# Fitting a nanobody to the strands of a DUF2262 domain

A phenylalanine lies exposed on a β-strand of the target, a DUF2262 domain-containing protein from Ruminococcus. Other hydrophobic side chains surround it, and acidic ones line the edges of the patch. The binder is a 121-residue nanobody. Every structure and binding verdict here comes from computation, not from experiment.

Target sequence: MDKIRYNEEQEAFEISYEIWGKPVKVLFYMEDQQDIMDNISDIADKLGRVERNKSKLAEIIKRDGKYDKKKYPLLTSAQIEEIMEIESAFVDEDDDGLVLSISVSAKNGALGEGVMIELLGDGSIEVSCEGKIC

Starting nanobody: QVQLQESGGGLVQAGGSLRLSCAASGRPLRSLTLGWYRQAPGKERELVATITSKGTTNYADSVRGRFTIARDNAKNTVYLQMNSLNPEDTAVYYCNAYHGIFSPGSGFAYWGQGTQVTVSS

Structure prediction before any mutation:
């Protein structure tokens, strides 16, 4: 985990973290840098879960039908895992704790305009497509 | 998952005032950029005002000085105070929320269903 820096354009602190072989900027929509540091172990744990569990996340996308089933009716979780790429990552807080959100897409359009993967404050994982049919 | 619901629209005479509210459910708004957009019949949706999570505001030139955007994170609500209304302000007003790494046109932006504002002369 790299040093925390302030991103003036996004008005948020950020780090660089490698996810699935790609350096990803992770933004922190948290009150201040001290809040990030007070929670750094939980943040690191959530980031590690994403890094180690690409195949499980693809399985959840497949299970919940968060892909273009009309164009790709036979798409498997293994194929989703192979094609999905990280687009963005950020952390914010809800009443149950931190939420890590990762957006993923696929060049062939199988994931539509993108799929959001959320590691929620209660430890559960949710996936969704926003604003468009995926 | 954020769900947005606008209220406070209606019919008002020119020179009058309205206050729009947009309540969110599902997740706190405190980390989001919030905005109001409007769409008149036959026109494209246009920006009215935005407010970032840190409180930085931006206004369309046509409403600057007349409209004020405000957020109340404790009530999970964003407001638009509209003063000195004229008939050109007639439109459906939409509230919007998104994390700053996205844009309002992103598939990850959240939109309300809209509330009608009609300004009569």

Numbering runs sequentially along each chain, without an antibody scheme. The phenylalanine is target F90, and the nanobody's CDR3 loop initially covers it with H99, I101 and F102. In CDR1, R27 pairs with target E118, while CDR2 hydrogen-bonds to target E11. Each variant is made from, and compared with, the incumbent, the best design so far. All substitutions are in the nanobody.

## 1. S53W/S106F

The S53W/S106F mutant is predicted to bind more avidly than the starting design. Neither serine has a steady target contact. In CDR2, W53 hydrogen-bonds to the backbone of target Q10 and E11 and lies against E11, A12, Y29 and M30, whereas F106 in CDR3 only grazes target E113. The indole, a broad surface with a hydrogen-bond donor, is the plausible source of the gain, but it is not tested alone. Both substitutions are carried forward.

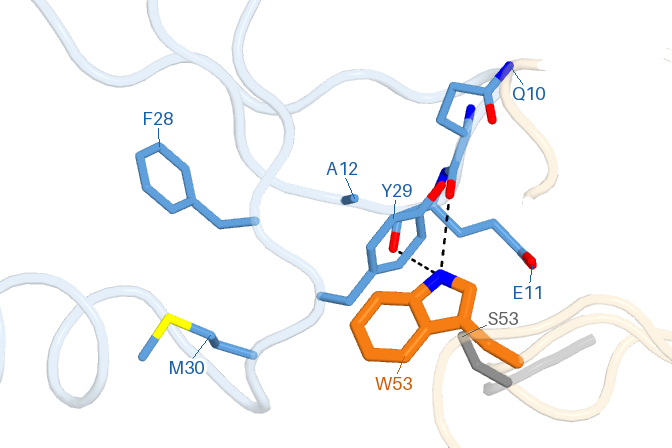
S53W near target Q10, E11, A12, Y29 and M30, with the old side chain gray, the new one orange and target residues blue. These views use one predicted model apiece and draw its polar contacts as dashes; a bond that most other predictions lack is treated as absent in the text.

## 2. F108W/A109R/Y110T

F108W/A109R/Y110T is expected to reduce binding. In CDR3, F108 rests on target S103, G114 to M116, C129 and E130, but the larger tryptophan finds no stable contact. T110 gives up the tyrosine's hydrogen bond to target E130. R109 forms a salt bridge to that glutamate, which apparently cannot repay the losses.

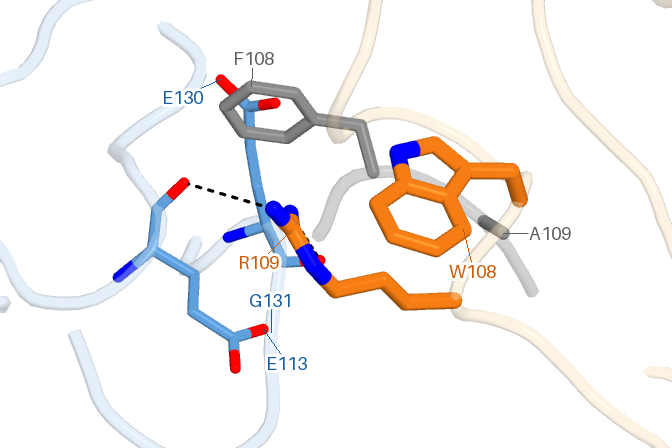
F108W and A109R near target E113, E130 and G131, with the old binder superposed on the new pose.

## 3. P28G/I101P/A109N

In a word, the prediction for P28G/I101P/A109N is better. I101 touches target L27 and hydrogen-bonds through its backbone to Q10. Proline loses that bond but sets its ring against target L27, Y29 and F90, and may stiffen CDR3. G28 trades packing on target D94 for a backbone hydrogen bond, and N109 makes one to target E130. The nanobody's R27 also reaches target L120 and E126. The credit cannot be divided, and all three substitutions enter the incumbent.

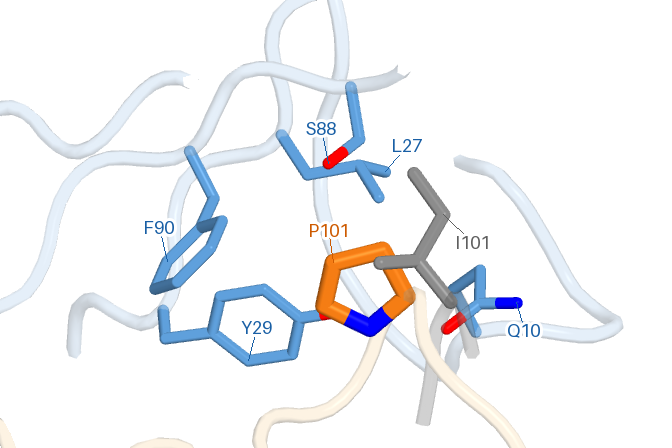
I101P beside target Q10, L27, Y29, S88 and F90.

## 4. R27L/G107L

R27L/G107L likely makes the nanobody neither tighter nor looser in the model. Leucine at 27 forfeits the salt bridges to target E118 and E126 but lies against E118 and L120, while L107 in CDR3 gains contact with target E113. Packing may matter as much as charge at 27, unless L107 masks a loss. The incumbent stays.

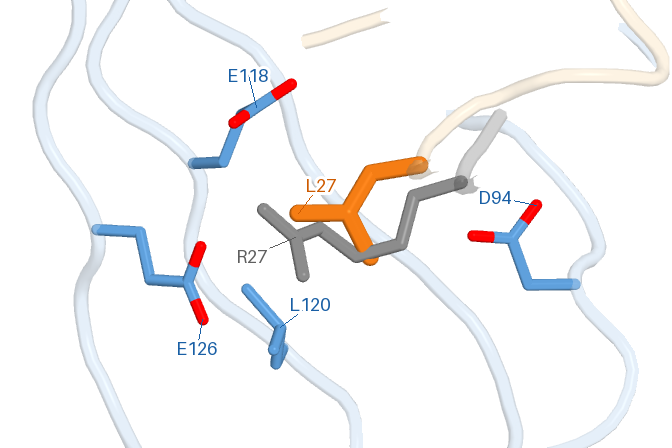
R27L among target D94, E118, L120 and E126.

## 5. Y98R/N109Q

The computed effect of Y98R/N109Q on binding is essentially null. Position 98 in CDR3 has no lasting target contact as either residue. Q109 repeats the asparagine's hydrogen bond to target E130, as suits an interaction made through the backbone. Neither substitution is kept.

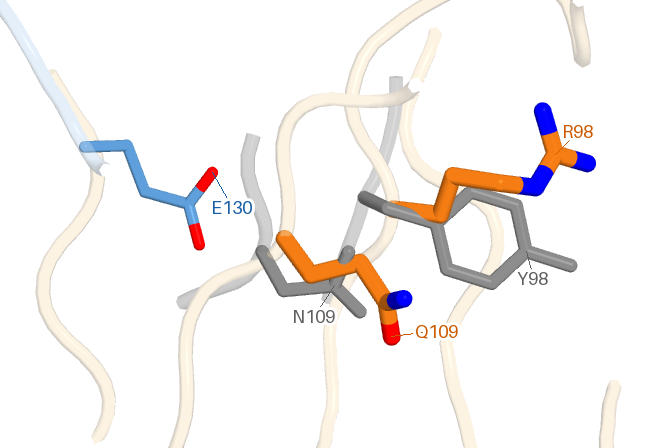
N109Q and Y98R, shown with target E130.

## 6. R27K/S31R

The R27K/S31R mutant is predicted to bind far less avidly than the incumbent. Lysine keeps the charge but leaves target E118, L120 and E126, merely brushing D94. In CDR1, S31 hydrogen-bonds to target D92 through both backbone and side chain; arginine only leans on D92 and Y29. Positive charge alone evidently does not satisfy this acidic edge.

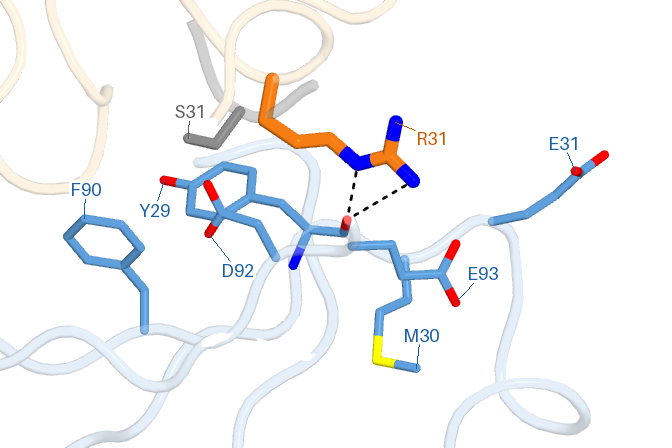
S31R near target Y29, E31, F90, D92 and E93.

## 7. G28I/R30S/P101V

G28I/R30S/P101V lowers predicted binding. I28 loses the glycine's backbone bond to target D94, and S30 exchanges a salt bridge with target E93 for a hydrogen bond to D92. V101 restores the backbone bond to target Q10 and retains L27 and F90, but slips off Y29. Any of the three could be responsible.

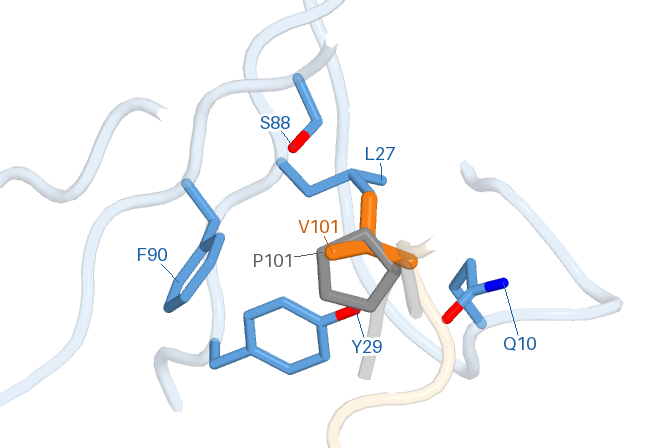
P101V beside target Q10, L27, Y29 and F90.

## 8. R27T/S31T

The forecast for R27T/S31T is much worse. T27, probably too short to replace arginine, makes only glancing contact with target D94 and E118. T31 keeps a side-chain hydrogen bond to target D92 but loses the backbone one, and the nanobody's G28 releases target D94. The pattern suggests that CDR1 loosens as a unit.

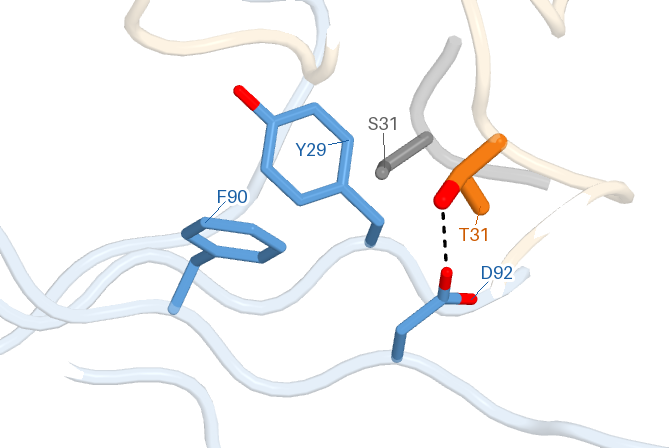
S31T beside target Y29, F90 and D92.

## 9. T52N/T56R

T52N/T56R is expected to leave the binder about as tight as the incumbent. Both CDR2 threonines hydrogen-bond to target E11. N52 preserves its bond, while R56 forms a salt bridge to E11 and reaches the backbone of target E9. The cost of stripping water from the charges may cancel the benefit of pairing them. The threonines remain.

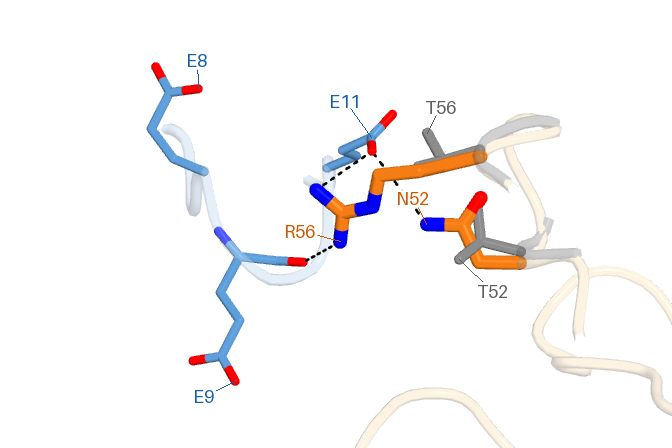
T56R and T52N near target E8, E9 and E11.

## 10. G28N/H99N/P101L

The modelled effect of G28N/H99N/P101L is strongly unfavorable. N28 loses the backbone bond to target D94, and N99 scarcely reaches target F90, on which the histidine rests. L101 keeps all the proline's partners and adds target S88, so touching the hydrophobic patch is not sufficient. The nanobody's R27 and S31 also lose contacts, hinting at a wider disturbance.

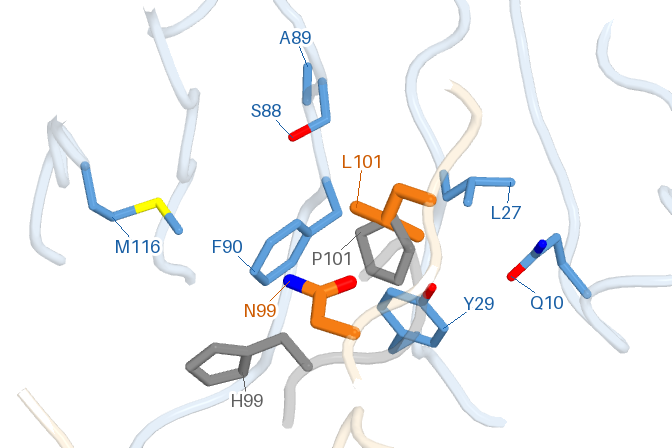
P101L and H99N near target L27, Y29, S88, F90 and M116.

## 11. R27K/G100L

The R27K/G100L mutant should bind less avidly than the incumbent, by prediction. Lysine again abandons target E118, L120 and E126, this time pairing with D96. In CDR3, L100 fills space beside target Q10, E11 and Y29 that glycine hardly touches, but the nanobody's W53 loses its hold on Q10 and A12. The two bulky residues may compete for room.

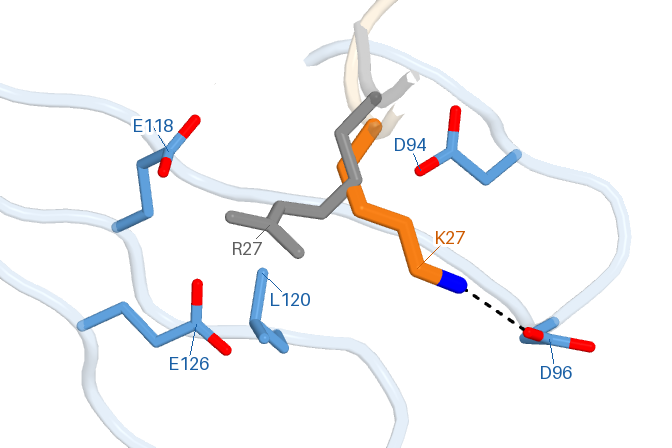
R27K among target D94, D96, E118, L120 and E126.

## 12. L29P/F108D

What L29P/F108D does to computed binding is reduce it. P29 in CDR1 turns a faint contact with target D94 into packing. D108, however, keeps only target E130 from the phenylalanine's broad footprint. A carboxylate is a poor match for a largely nonpolar surface bordered by glutamate, which makes it the likelier cause.

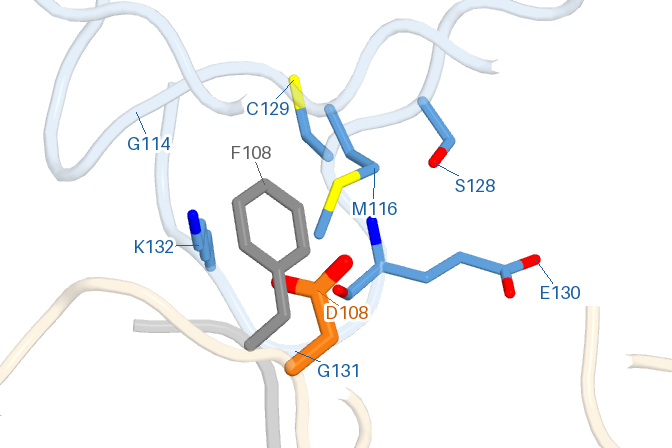
F108D near target G114, M116, C129 and E130.

## 13. R27W/R30Y/P101D

R27W/R30Y/P101D can be summed up as far worse in the prediction. W27 touches target D94 and L120 but not E118, and Y30 swaps the salt bridge with target E93 for a hydrogen bond to E31. D101 hydrogen-bonds to target Q10, Y29 and S88 but no longer packs against Y29 or F90. Removing two positive charges and adding a negative one probably suits this acidic face badly.

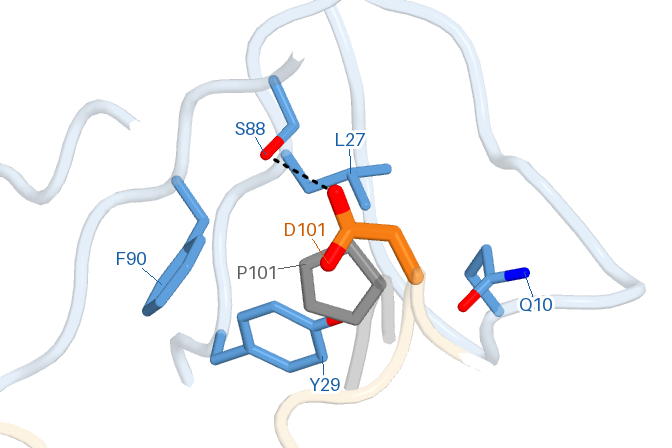
P101D beside target Q10, L27, Y29, S88 and F90.

## 14. R30I/H99R/F108M

R30I/H99R/F108M is predicted to make a looser binder. R99 stays on target F90 and adds salt bridges to D92 and E118, but I30 loses the one to target E93. M108 leaves target G114 and V115 and reaches K132. The whole pose shifts, and the nanobody's G28 and S31 lose their backbone bonds, so the new ion pairs may come at the expense of CDR1's fit.

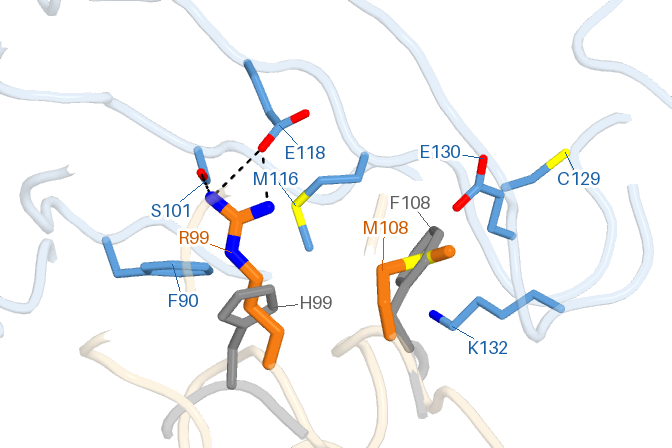
F108M and H99R near target F90, M116, E118, C129 and E130.

## 15. T33I/L34M

The predicted effect of T33I/L34M is favorable. Neither CDR1 position has a steady target contact before or after. Elsewhere, the nanobody's R30 moves its salt bridge from target E93 to E31 and settles on Y29, T52 packs against target E11, and W53 loses its bonds to the target backbone. These contacts do not clearly explain the gain; an indirect effect on loop shape is possible. The pair joins the incumbent.

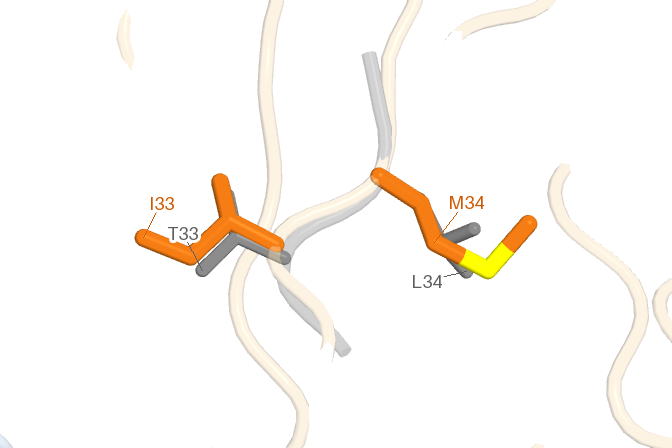
T33I and L34M, with no target residue close enough to be drawn.

## 16. L29H/P101I

The L29H/P101I mutant is expected to bind less avidly than the new incumbent. The backbone bond from position 29 moves from target D94 to D92. Isoleucine, the original residue at 101, bonds to target Q10 through its backbone and touches L27, S88 and F90, but misses Y29. The result fits a preference for proline, although H29 may share the blame.

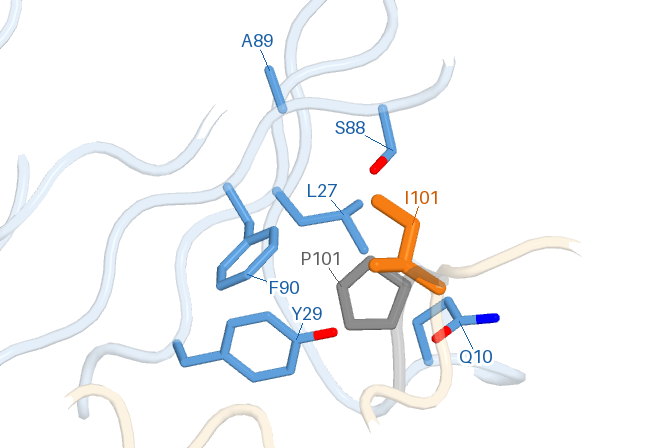
P101I beside target Q10, L27, Y29, S88 and F90.

## 17. K54Y/G100Q

K54Y/G100Q does essentially nothing to predicted binding. In CDR2, Y54 keeps the lysine's contact with target E11 and adds Y29. Q100 replaces the glycine's backbone bond to target Q10 with hydrogen bonds to E11 and the Q10 backbone, and also touches Y29. This edge seems to tolerate larger polar residues without rewarding them, and the incumbent stands.

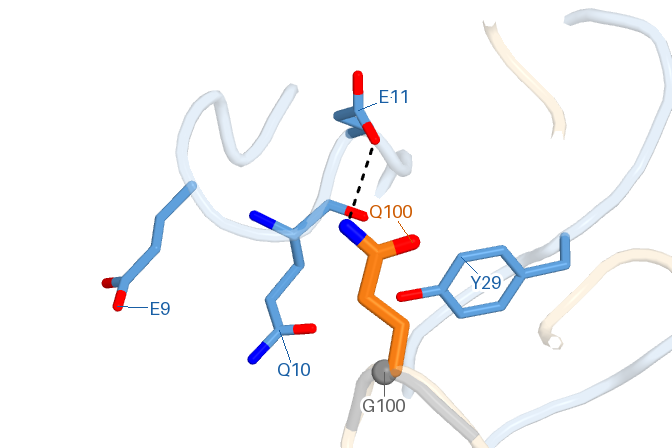
G100Q near target E9, Q10, E11 and Y29.

## 18. L29I/P101Y

For L29I/P101Y, the computed verdict is much worse. I29 loses the backbone bond to target D94. Y101 contacts target Q10, L27 and S88 but leaves Y29 and F90, perhaps because its ring is too large for the proline's seat. The nanobody's R27 gains salt bridges to target D92 and D94 but ceases to pack on E118 and L120.

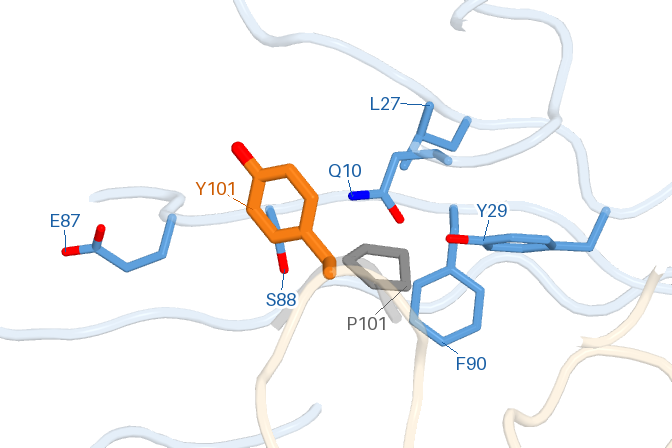
P101Y beside target Q10, L27, Y29, S88 and F90.

## What the target asks of a binder

The best design is variant 15, which carries P28G, T33I, L34M, S53W, I101P, S106F and A109N. It is predicted to bind far better than the start, with a confidently modelled interface.

Final nanobody: QVQLQESGGGLVQAGGSLRLSCAASGRGLRSLIMGWYRQAPGKERELVATITWKGTTNYADSVRGRFTIARDNAKNTVYLQMNSLNPEDTAVYYCNAYHGPFSPGFGFNYWGQGTQVTVSS

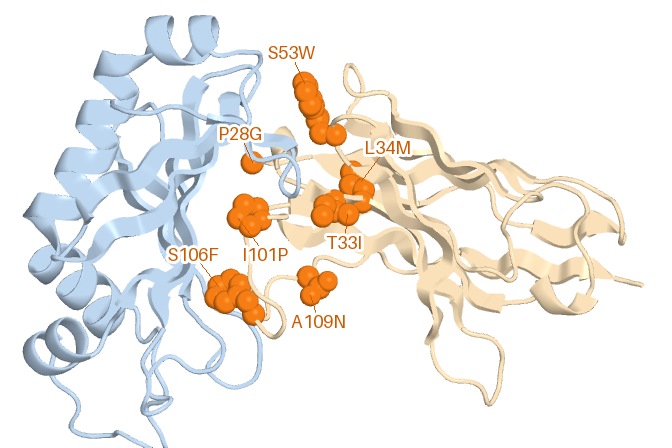
The final complex, with the target pale blue, the binder pale orange and side chains that differ from the start as orange spheres.

Because substitutions are tested in groups, preferences at single positions are inferences. The predictions favor a closely fitted nonpolar center in CDR3: compact P101 against target L27, Y29 and F90, with H99 and F102 also on F90. Phenylalanine is favored at 108, across target M116, C129 and E130, and F106 ends up against target S103, E113 and G114.

At the acidic rim, they favor a CDR1 whose backbone can hydrogen-bond to target D92 and D94, with glycine at 28, leucine at 29 and serine at 31. Position 27 appears to need a side chain that lies along target E118 and L120, as arginine and leucine do, and arginine at 30 supplies a salt bridge. I33 and M34 are favored without direct contact. In CDR2, small hydrogen-bond donors at 52 and 56 suffice for target E11. W53 arrives with an early gain but has no steady contact in the final model.

The predictions disfavor variants that displace P101 or F108, put aspartate on the nonpolar patches, enlarge residue 28 or 31, or add salt bridges at the cost of existing packing and backbone hydrogen bonds.